# Fitting a nanobody to a Microbacterium phosphotyrosine protein phosphatase

This site on a phosphotyrosine protein phosphatase from Microbacterium poses a mixed chemical problem. Exposed phenylalanine, methionine and small aliphatic residues lie beside arginines and acidic side chains, so a binder must cover greasy surface without leaving charges buried and unpaired. Our binder is a 121-residue nanobody. All structures and binding outcomes here come from computation, not from measurement.

Target sequence: MPPLHVLFVCSRNRLRSPTAEAVFRDWPGIEVASVGLKPDAEEVATPEDIAWADLILVMEPTHKRELSRRFVPQLRDTRVVVLGIPNDYGFMDADLVERLRRVVPRHLP

Starting nanobody: QVQLVESGGGLVQAGDSLRLSCAASGLTLSTYLVGWFRQAPGREREFVASILSSGRPFYGTDSVKGRFAISRDNAKNTMYLQMNSLKPEDTAVYYCAAQSISPGSPPKTYWGQGTQVTVSS

Computed backbone of the complex, before any changes:
């Protein structure tokens, strides 16, 4: 079975989305990546990243709106889920990992 | 038992380079969330750099991006921080850290003892 491609999205790809990528890298049956939407992101989202994804998990509603505005052709039938994870965490905050573990798995196979 | 041991710190002059090493035992770095932090006297510990299992780096602030480079050698179970163009503002104790992210266990962060970096003007 080919893996489901899961893309995590936040603004700058410096905290929330790379943490999510790390936490779920070994989840069975998926392949993960992460990107940011701002021009100064570590990995700036490209049309190729969006087209690669079978499932897009964004941290906040603003991220979904920005994706929908910028990537219409690539987003066609792709499922975009808002996780509701605010930008309130420091790096390696255990609470972020626990929140990701609580909210992400229900969207995965 | 988990151990993270930093080395490579020292006293240098502004503009110099240093390479910090973090050797891990009791865990496999590539399966943990890993990174470098620093703490100057009287300041909060701040995130400096991390590297994903894919080898993709990311940095805590723009002030270190372009000057610092994080890397990992999986065969040696060691990660590195190459610090170039050092400034007096980089003076701090540098810590490596690894956070367990395996399913089924609580996240726990392991810290090294720290290595002092002092940059004189």
């Amino acid at each position: 079975m080919p893996p489901l491609h899961v893309l995590f999205v936040c603004s700058r790809n410096r905290l929330r989305s790379p943490t999510a990528e790390a936490v779920f890298r070994d989840w069975p049956g998926i392949e993960v990546a992460s990107v940011g939407l701002k021009p100064d992101a570590e990995e700036v989202a490209t049309p190729e990243d969006i087209a690669w994804a079978d499932l897009i998990l964004v941290m906040e509603p603003t991220h979904k709106r920005e994706l929908s505005r910028r990537f219409v052709p690539q987003l066609r039938d792709t499922r975009v889920v808002v996780l509701g994870i605010p930008n309130d965490y420091g790096f390696m905050d255990a609470d972020l990992v626990e929140r990701l573990r609580r909210v992400v798995p229900r969207h995965l196979p | 038992q988990v151990q993270l041991v930093e080395s490579g710190g020292g006293l240098v002059q502004a503009g110099d380079s240093l390479r910090l090493s973090c050797a891990a035992s009791g865990l496999t770095l590539s399966t943990y969330l890993v990174g470098w932090f620093r703490q100057a006297p009287g300041r909060e510990r701040e995130f400096v750099a991390s590297i994903l299992s894919s080898g993709r780096p990311f940095y805590g602030t723009d002030s270190v991006k372009g000057r610092f480079a994080i890397s990992r050698d999986n065969a040696k179970n060691t990660m590195y921080l190459q610090m170039n163009s050092l400034k007096p503002e980089d003076t701090a104790v540098y810590y490596c850290a690894a956070q367990s992210i395996s399913p089924g266990s609580p996240p726990k962060t392991y810290w090294g003892q720290g290595t002092q970096v002092t940059v004189s003007s």

Numbering runs sequentially along each chain and follows no antibody scheme. Every edit is to the nanobody, and each round is compared with the parent, the best design up to that point.

## Round 1: Arg56His

Arg56, in CDR2, forms a salt bridge with the target's Glu21, hydrogen-bonds to its Asn13 and Ser34, and lies against its Glu43. Carrying Arg56His, the modelled complex appears far less stable than the parent's. No reliable binding pose emerges. Histidine is shorter and mostly neutral, so it probably cannot replace arginine's reach and charge.

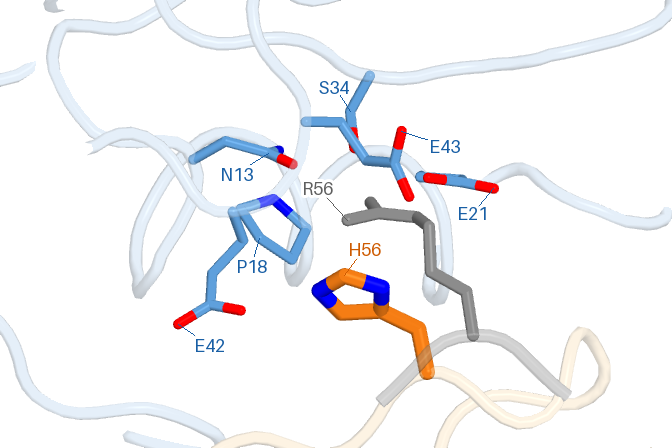
Arg56His near the target's Asn13, Glu21, Ser34 and Glu43, with the old side chain gray, the new one orange and target residues blue. The close-ups each come from a single predicted structure, whose polar contacts are dashed; the discussion ignores those that don't recur across predictions.

## Round 2: Val34Pro + Phe58Tyr

Val34, in CDR1, only grazes the target's Phe91 and Met92, while Phe58, in CDR2, rests against the target's Arg14, Pro18, Glu42 and Phe91. The variant is predicted to lower affinity sharply, and its placement is uncertain. Proline could disrupt the strand beneath the site, or tyrosine's hydroxyl could crowd the interface; we cannot separate the two.

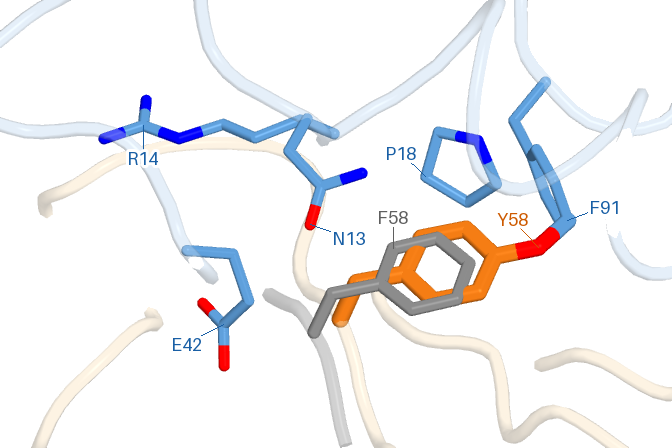
Phe58Tyr beside the target's Arg14, Pro18, Glu42 and Phe91.

## Round 3: Leu33Asn + Val34Pro

Leu33, in CDR1, covers the target's Phe91 and Met92, which neighboring Val34 just brushes. Built from the parent, this variant is predicted to be much the weaker binder, again without a dependable pose. Asparagine is a poor match for greasy partners, but the proline shared with round 2 could also be responsible.

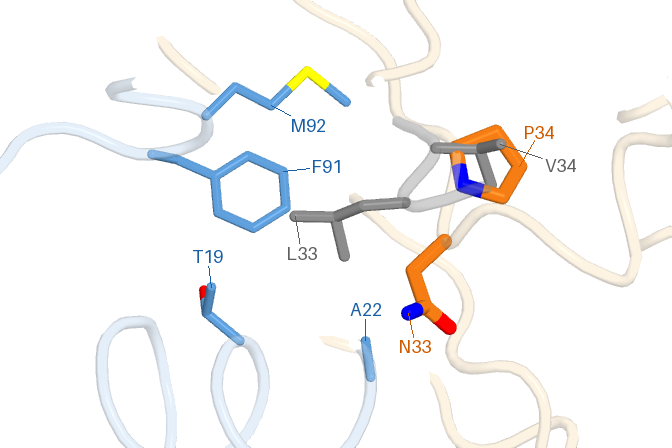
Leu33Asn + Val34Pro overlaid on the parent's pose, with the target's Thr19, Ala22, Phe91 and Met92.

## Round 4: Gln99Leu

Gln99, in CDR3, lies against the target's Met92 and hydrogen-bonds to its backbone. With leucine here, the modelled complex appears about as stable as before, and the parent stays. Leu99 gives up that bond but touches the target's Met92, Ala94 and Val97, while the nanobody's Thr109 takes over bonding to the Met92 backbone. The gains plausibly offset the loss.

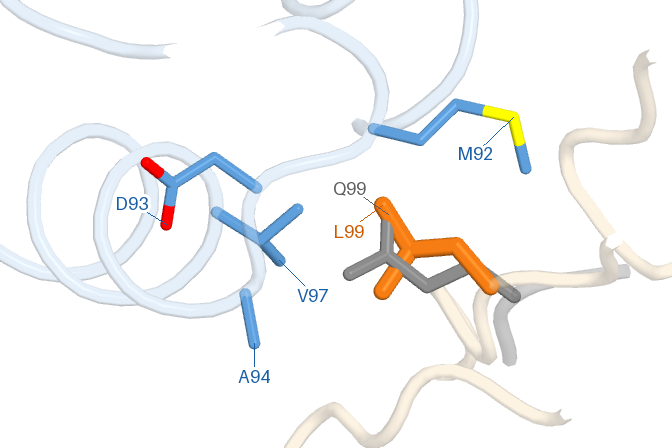
Gln99Leu with the target's Met92, Asp93, Ala94 and Val97.

## Round 5: Gln99Ala

The same glutamine, with its packing and backbone bond to the target's Met92, now becomes alanine. The predicted effect is a large drop in affinity. Ala99 still touches Met92 and Thr109 again supplies a bond, but the nanobody's Leu52 loses the target's Pro18. Unlike leucine, alanine seems too small to repay the lost glutamine with extra packing.

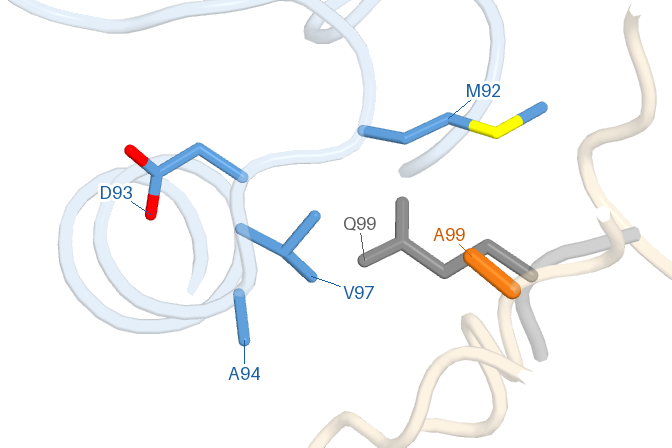
Gln99Ala with the target's Met92, Asp93, Ala94 and Val97.

## Round 6: Ser50Ile

Ser50, in CDR2, sits against the target's Phe91. The isoleucine variant is expected to bind far more weakly than the parent, and it finds no convincing pose. Although isoleucine suits an aromatic partner chemically, the nanobody's Leu33, Phe37, Phe47 and Phe58 also surround that ring, probably leaving no room for a branched side chain.

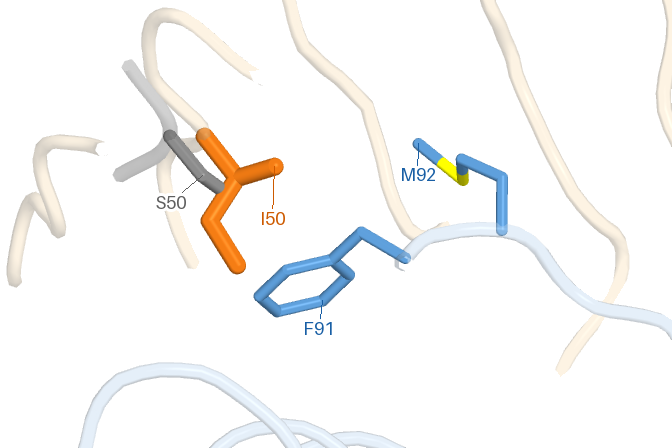
Ser50Ile beside the target's Phe91 and Met92.

## Round 7: Val34Tyr + Ser102Phe

Val34 lies at the fringe of the target's Phe91 and Met92, and Ser102, in CDR3, makes a backbone hydrogen bond to the target's Arg101. With both aromatics, the complex is predicted to be much less stable. The model cannot place this nanobody with confidence. Either ring might distort its surroundings, and neither is tested alone.

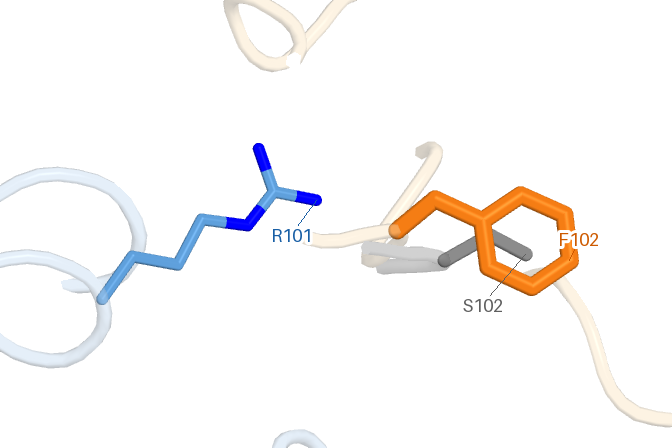
Ser102Phe beside the target's Arg101.

## Round 8: Pro107Ile

Pro107, in CDR3, rests on the target's Ala94, Val97 and Glu98. The edit is predicted to enhance affinity, and this variant becomes the parent. Ile107 keeps those partners and also reaches the target's Arg101. A larger aliphatic side chain likely covers this helix face more fully, including the nonpolar stems of its charged residues.

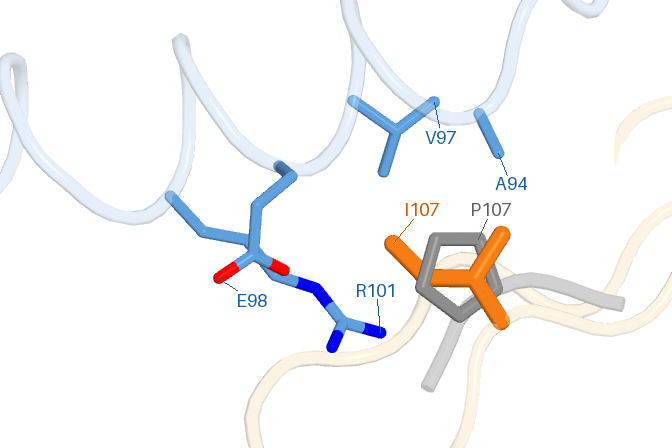
Pro107Ile against the target's Ala94, Val97, Glu98 and Arg101.

## Round 9: Ser100Val

Ser100, in CDR3, makes only glancing contact with the target's Arg101. Built on the Ile107 parent, the valine variant is predicted to be far the weaker binder. Val100 has no consistent target contact, so the contacts do not explain the loss; an altered loop shape is one possibility.

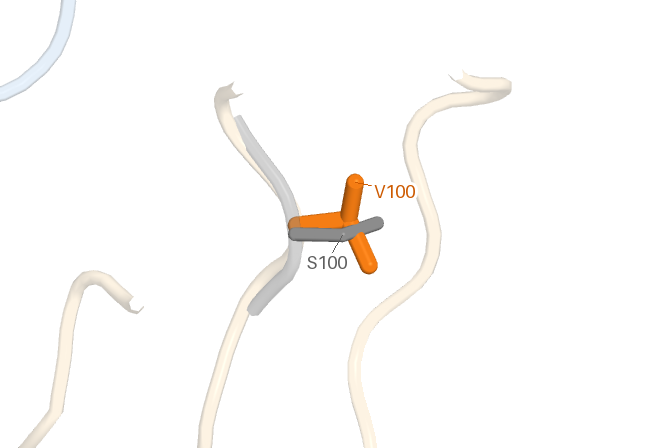
Ser100Val, with no target residue close enough to be drawn.

## Round 10: Ser54Gln + Tyr59His

Both positions are in CDR2. In this parent, Ser54 skims the target's Arg25, and Tyr59 skims its Arg14 and Glu42. Carrying both edits, the modelled complex appears more stable, and the pair goes forward. Gln54 hydrogen-bonds to the target's Glu21, while His59 bonds to Glu42 through both backbone and side chain. Well-placed donors should suit these carboxylates, though this round cannot divide the credit.

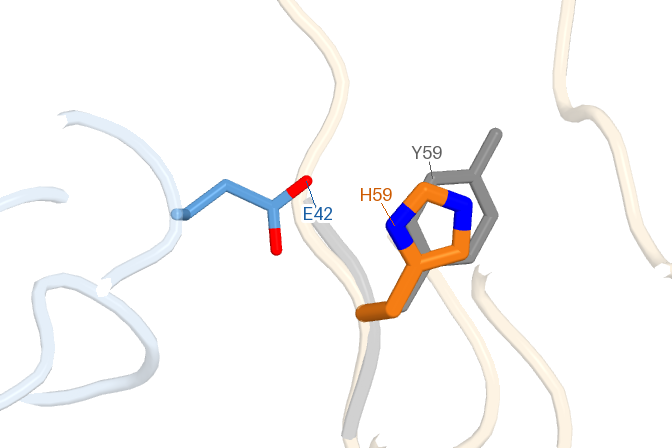
Tyr59His beside the target's Glu42.

## Round 11: Gln99Leu

Leucine is tried again, now alongside Gln54, His59 and Ile107, replacing the glutamine that packs against and bonds to the target's Met92. This time it is predicted to lower affinity.

Leu99 touches the target's Met92 and Val97 but not Ala94, and Thr109 gains no substitute bond. The nanobody's Leu33 loses Met92, and its Pro103 loses the target's Val23 and Phe24. New bonds from His59 and Lys65 to the target's Arg14 and Glu42, respectively, apparently fail to compensate. An edit's effect evidently depends on its background.

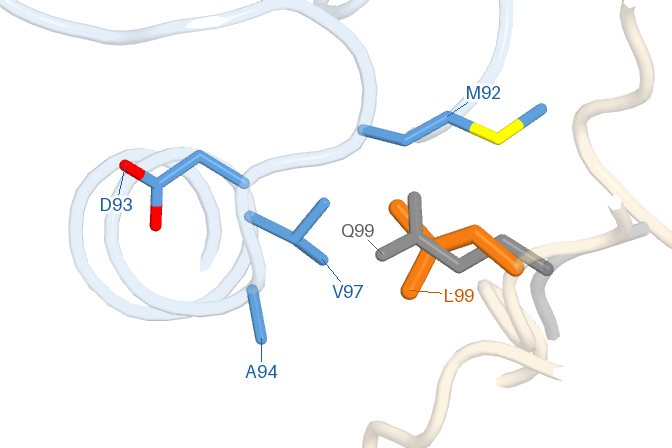
Gln99Leu in the updated parent, with the target's Met92, Asp93, Ala94 and Val97.

## Round 12: Leu52Thr + Ile107Val

Leu52, in CDR2, lies against the target's Pro18 and Glu21, and Ile107 spans its Ala94, Val97, Glu98 and Arg101. The variant is computed to bind more weakly than the parent. Thr52 holds no steady contact and Val107 falls short of Arg101. Gln54 also loses its bond to Glu21, and Pro103 leaves the target's Val23 and Phe24. Either shortening could contribute.

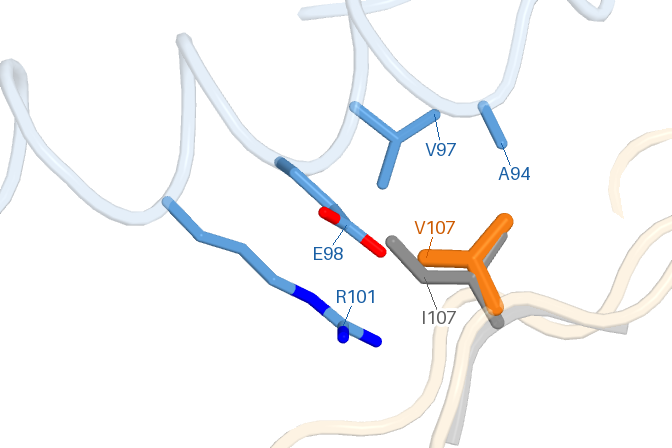
Ile107Val against the target's Ala94, Val97, Glu98 and Arg101.

## Round 13: His59Tyr

This edit restores tyrosine where His59 hydrogen-bonds to the target's Glu42, leaving Gln54 in place. The modelled complex appears less stable than the parent's. Tyr59 merely brushes the target's Arg14 and Glu42, and the nanobody's Lys65 stops packing against Glu42. Histidine therefore contributes in its own right, probably because its donor sits at a better distance from the carboxylate.

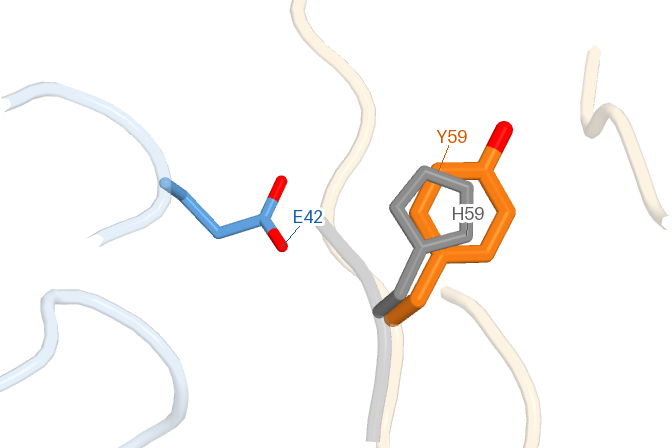
His59Tyr beside the target's Glu42.

## Round 14: Leu52Pro + Pro57Ala

Leu52 covers the target's Pro18 and Glu21, whereas Pro57, also in CDR2, hardly touches its Glu42. Predicted affinity falls steeply. Pro52 only grazes the target's Arg25, Ala57 stays peripheral, and Gln54 loses Glu21. Arg56 shifts its bond to the backbone of the target's Ser34 and gains a salt bridge with Glu43, without rescuing the design. Lost leucine packing or a reshaped loop could be the cause.

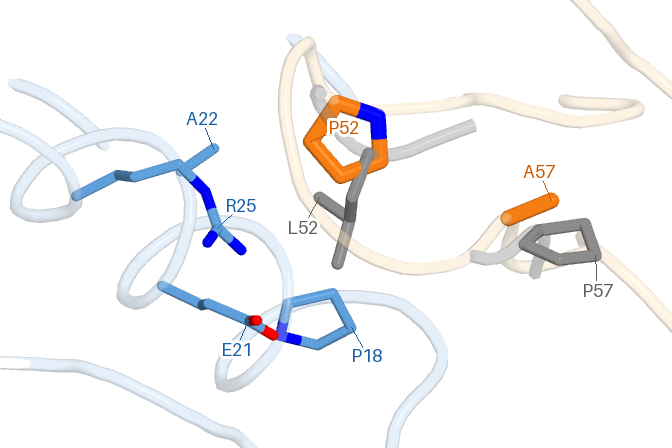
Leu52Pro + Pro57Ala near the target's Pro18, Glu21, Ala22 and Arg25.

## Round 15: Ile101Val

The nanobody's Ile101, in CDR3, nestles among the target's Ala22, Val23 and Val97, and its backbone bonds to the target's Arg101. The valine variant is predicted to be neither stronger nor weaker, so isoleucine stays. Val101 keeps the nonpolar contacts, although its backbone bond to Arg101 disappears, as does that of Ser102. The packing seems to matter more than those bonds.

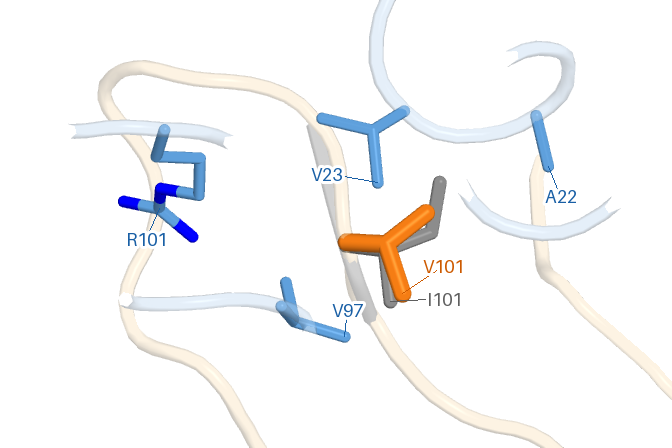
Ile101Val among the target's Ala22, Val23, Val97 and Arg101.

## Round 16: Leu33Phe

Leu33 rests on the target's Phe91 and Met92. Carrying phenylalanine, the modelled complex appears about as stable as the parent's, and the edit is not kept. Phe33 extends to the target's Thr19 and Ala22, and Lys65 gains a bond to the target's Glu42 backbone, but Leu52 loses the target's Pro18. The ring seems to fit, trading some contacts for others.

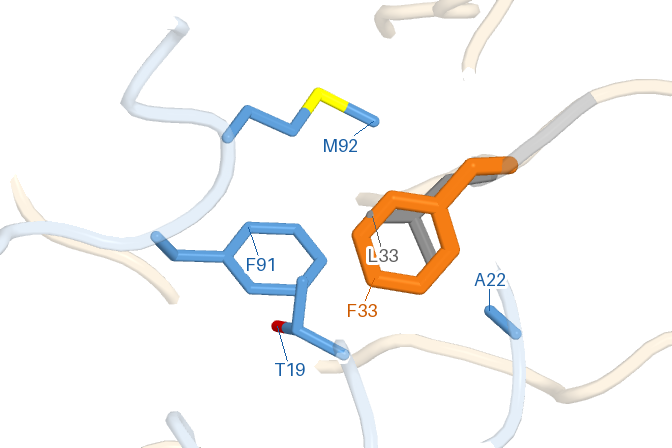
Leu33Phe with the target's Thr19, Ala22, Phe91 and Met92.

## Round 17: Leu52His

Here Leu52, which lies across the target's Pro18 and Glu21, changes alone. The edit is predicted to reduce affinity greatly. His52 retains Glu21 but loses Pro18, and Gln54 no longer bonds to Glu21. The nanobody's Phe58 and Pro103 also lose the target's Arg14 and Val23, respectively. Leucine's nonpolar shape probably seats CDR2 in a way a flat, polar ring cannot.

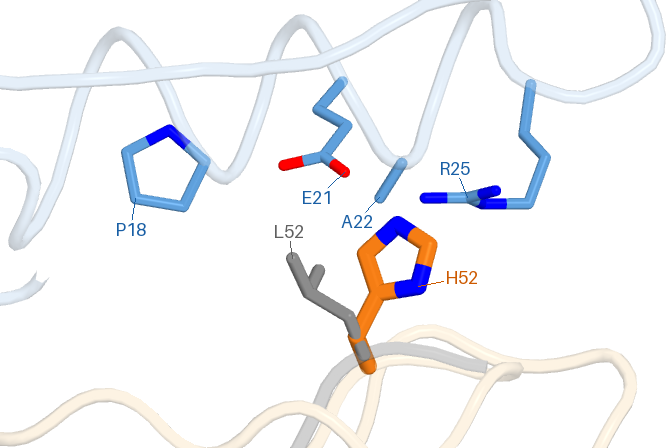
Leu52His near the target's Pro18, Glu21, Ala22 and Arg25.

## Round 18: Ser50Asp + Leu52Gln

Ser50 adjoins the target's Phe91, and Leu52 its Pro18 and Glu21. The variant is expected to bind far more weakly than the parent and has no trustworthy pose. Aspartate would bury a charge beside an aromatic ring, and glutamine would make a nonpolar contact polar. Either could be costly.

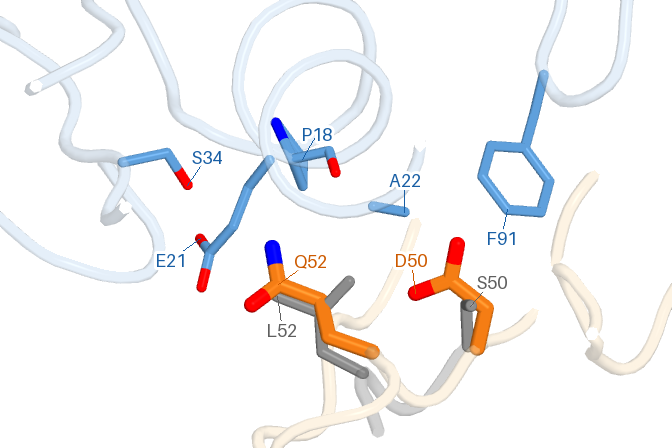
Ser50Asp + Leu52Gln overlaid on the parent's pose, with the target's Pro18, Glu21, Ala22, Ser34 and Phe91.

## Round 19: Ser50Asp + Arg56Gln

Ser50 touches the target's Phe91, while Arg56 engages its Asn13, Glu21, Ser34 and Glu43. With both edits, the modelled complex appears far less stable, and no pose is well defined. Adding an acid and removing a base likely suits this glutamate-rich region poorly, though the individual costs are unknown.

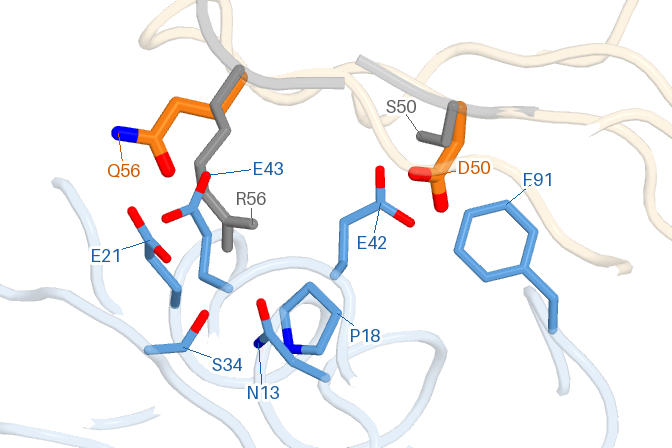
Ser50Asp + Arg56Gln overlaid on the parent's pose, with the target's Asn13, Glu21, Ser34, Glu43 and Phe91.

## The resulting design and what the target wants

The best design is the round 10 variant, carrying Ser54Gln + Tyr59His + Pro107Ile. It is predicted to bind far better than the starting nanobody, with a confidently modelled interface.

Final sequence: QVQLVESGGGLVQAGDSLRLSCAASGLTLSTYLVGWFRQAPGREREFVASILSQGRPFHGTDSVKGRFAISRDNAKNTMYLQMNSLKPEDTAVYYCAAQSISPGSPIKTYWGQGTQVTVSS

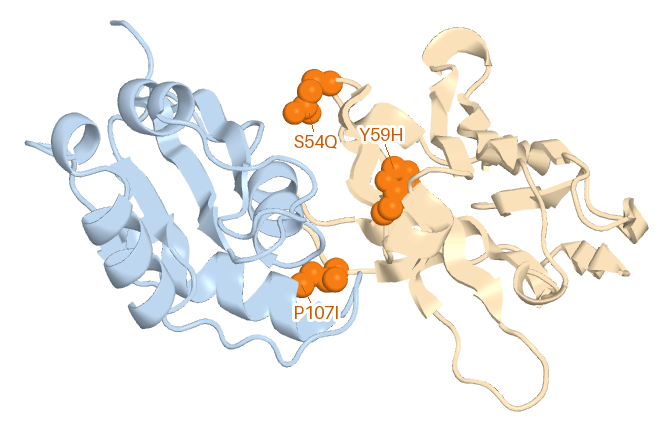
The final complex, with the target pale blue, the nanobody pale orange and side chains that differ from the start as orange spheres.

The predictions favor a nonpolar cradle for the target's Phe91 and Met92, built from the nanobody's Phe37, Phe47, Phe58 and a leucine or phenylalanine at 33. Small Ser50 suits that cradle, and Gln99 is the most dependable partner tried for the Met92 backbone. Along the target's helices, they favor aliphatic side chains: leucine at nanobody position 52, isoleucine or valine at 101, and isoleucine at 107.

For the target's acidic residues, the predictions favor Arg56 paired with Glu21 and His59 bonded to Glu42. Gln54 also bonds to Glu21, though its own contribution is untested. They argue against replacing Arg56 or Leu52, enlarging Ser50, shrinking Gln99 to alanine, or putting valine at 100. Aspartate at 50, proline or tyrosine at 34, and phenylalanine at 102 are also suspect, but appear only in combinations.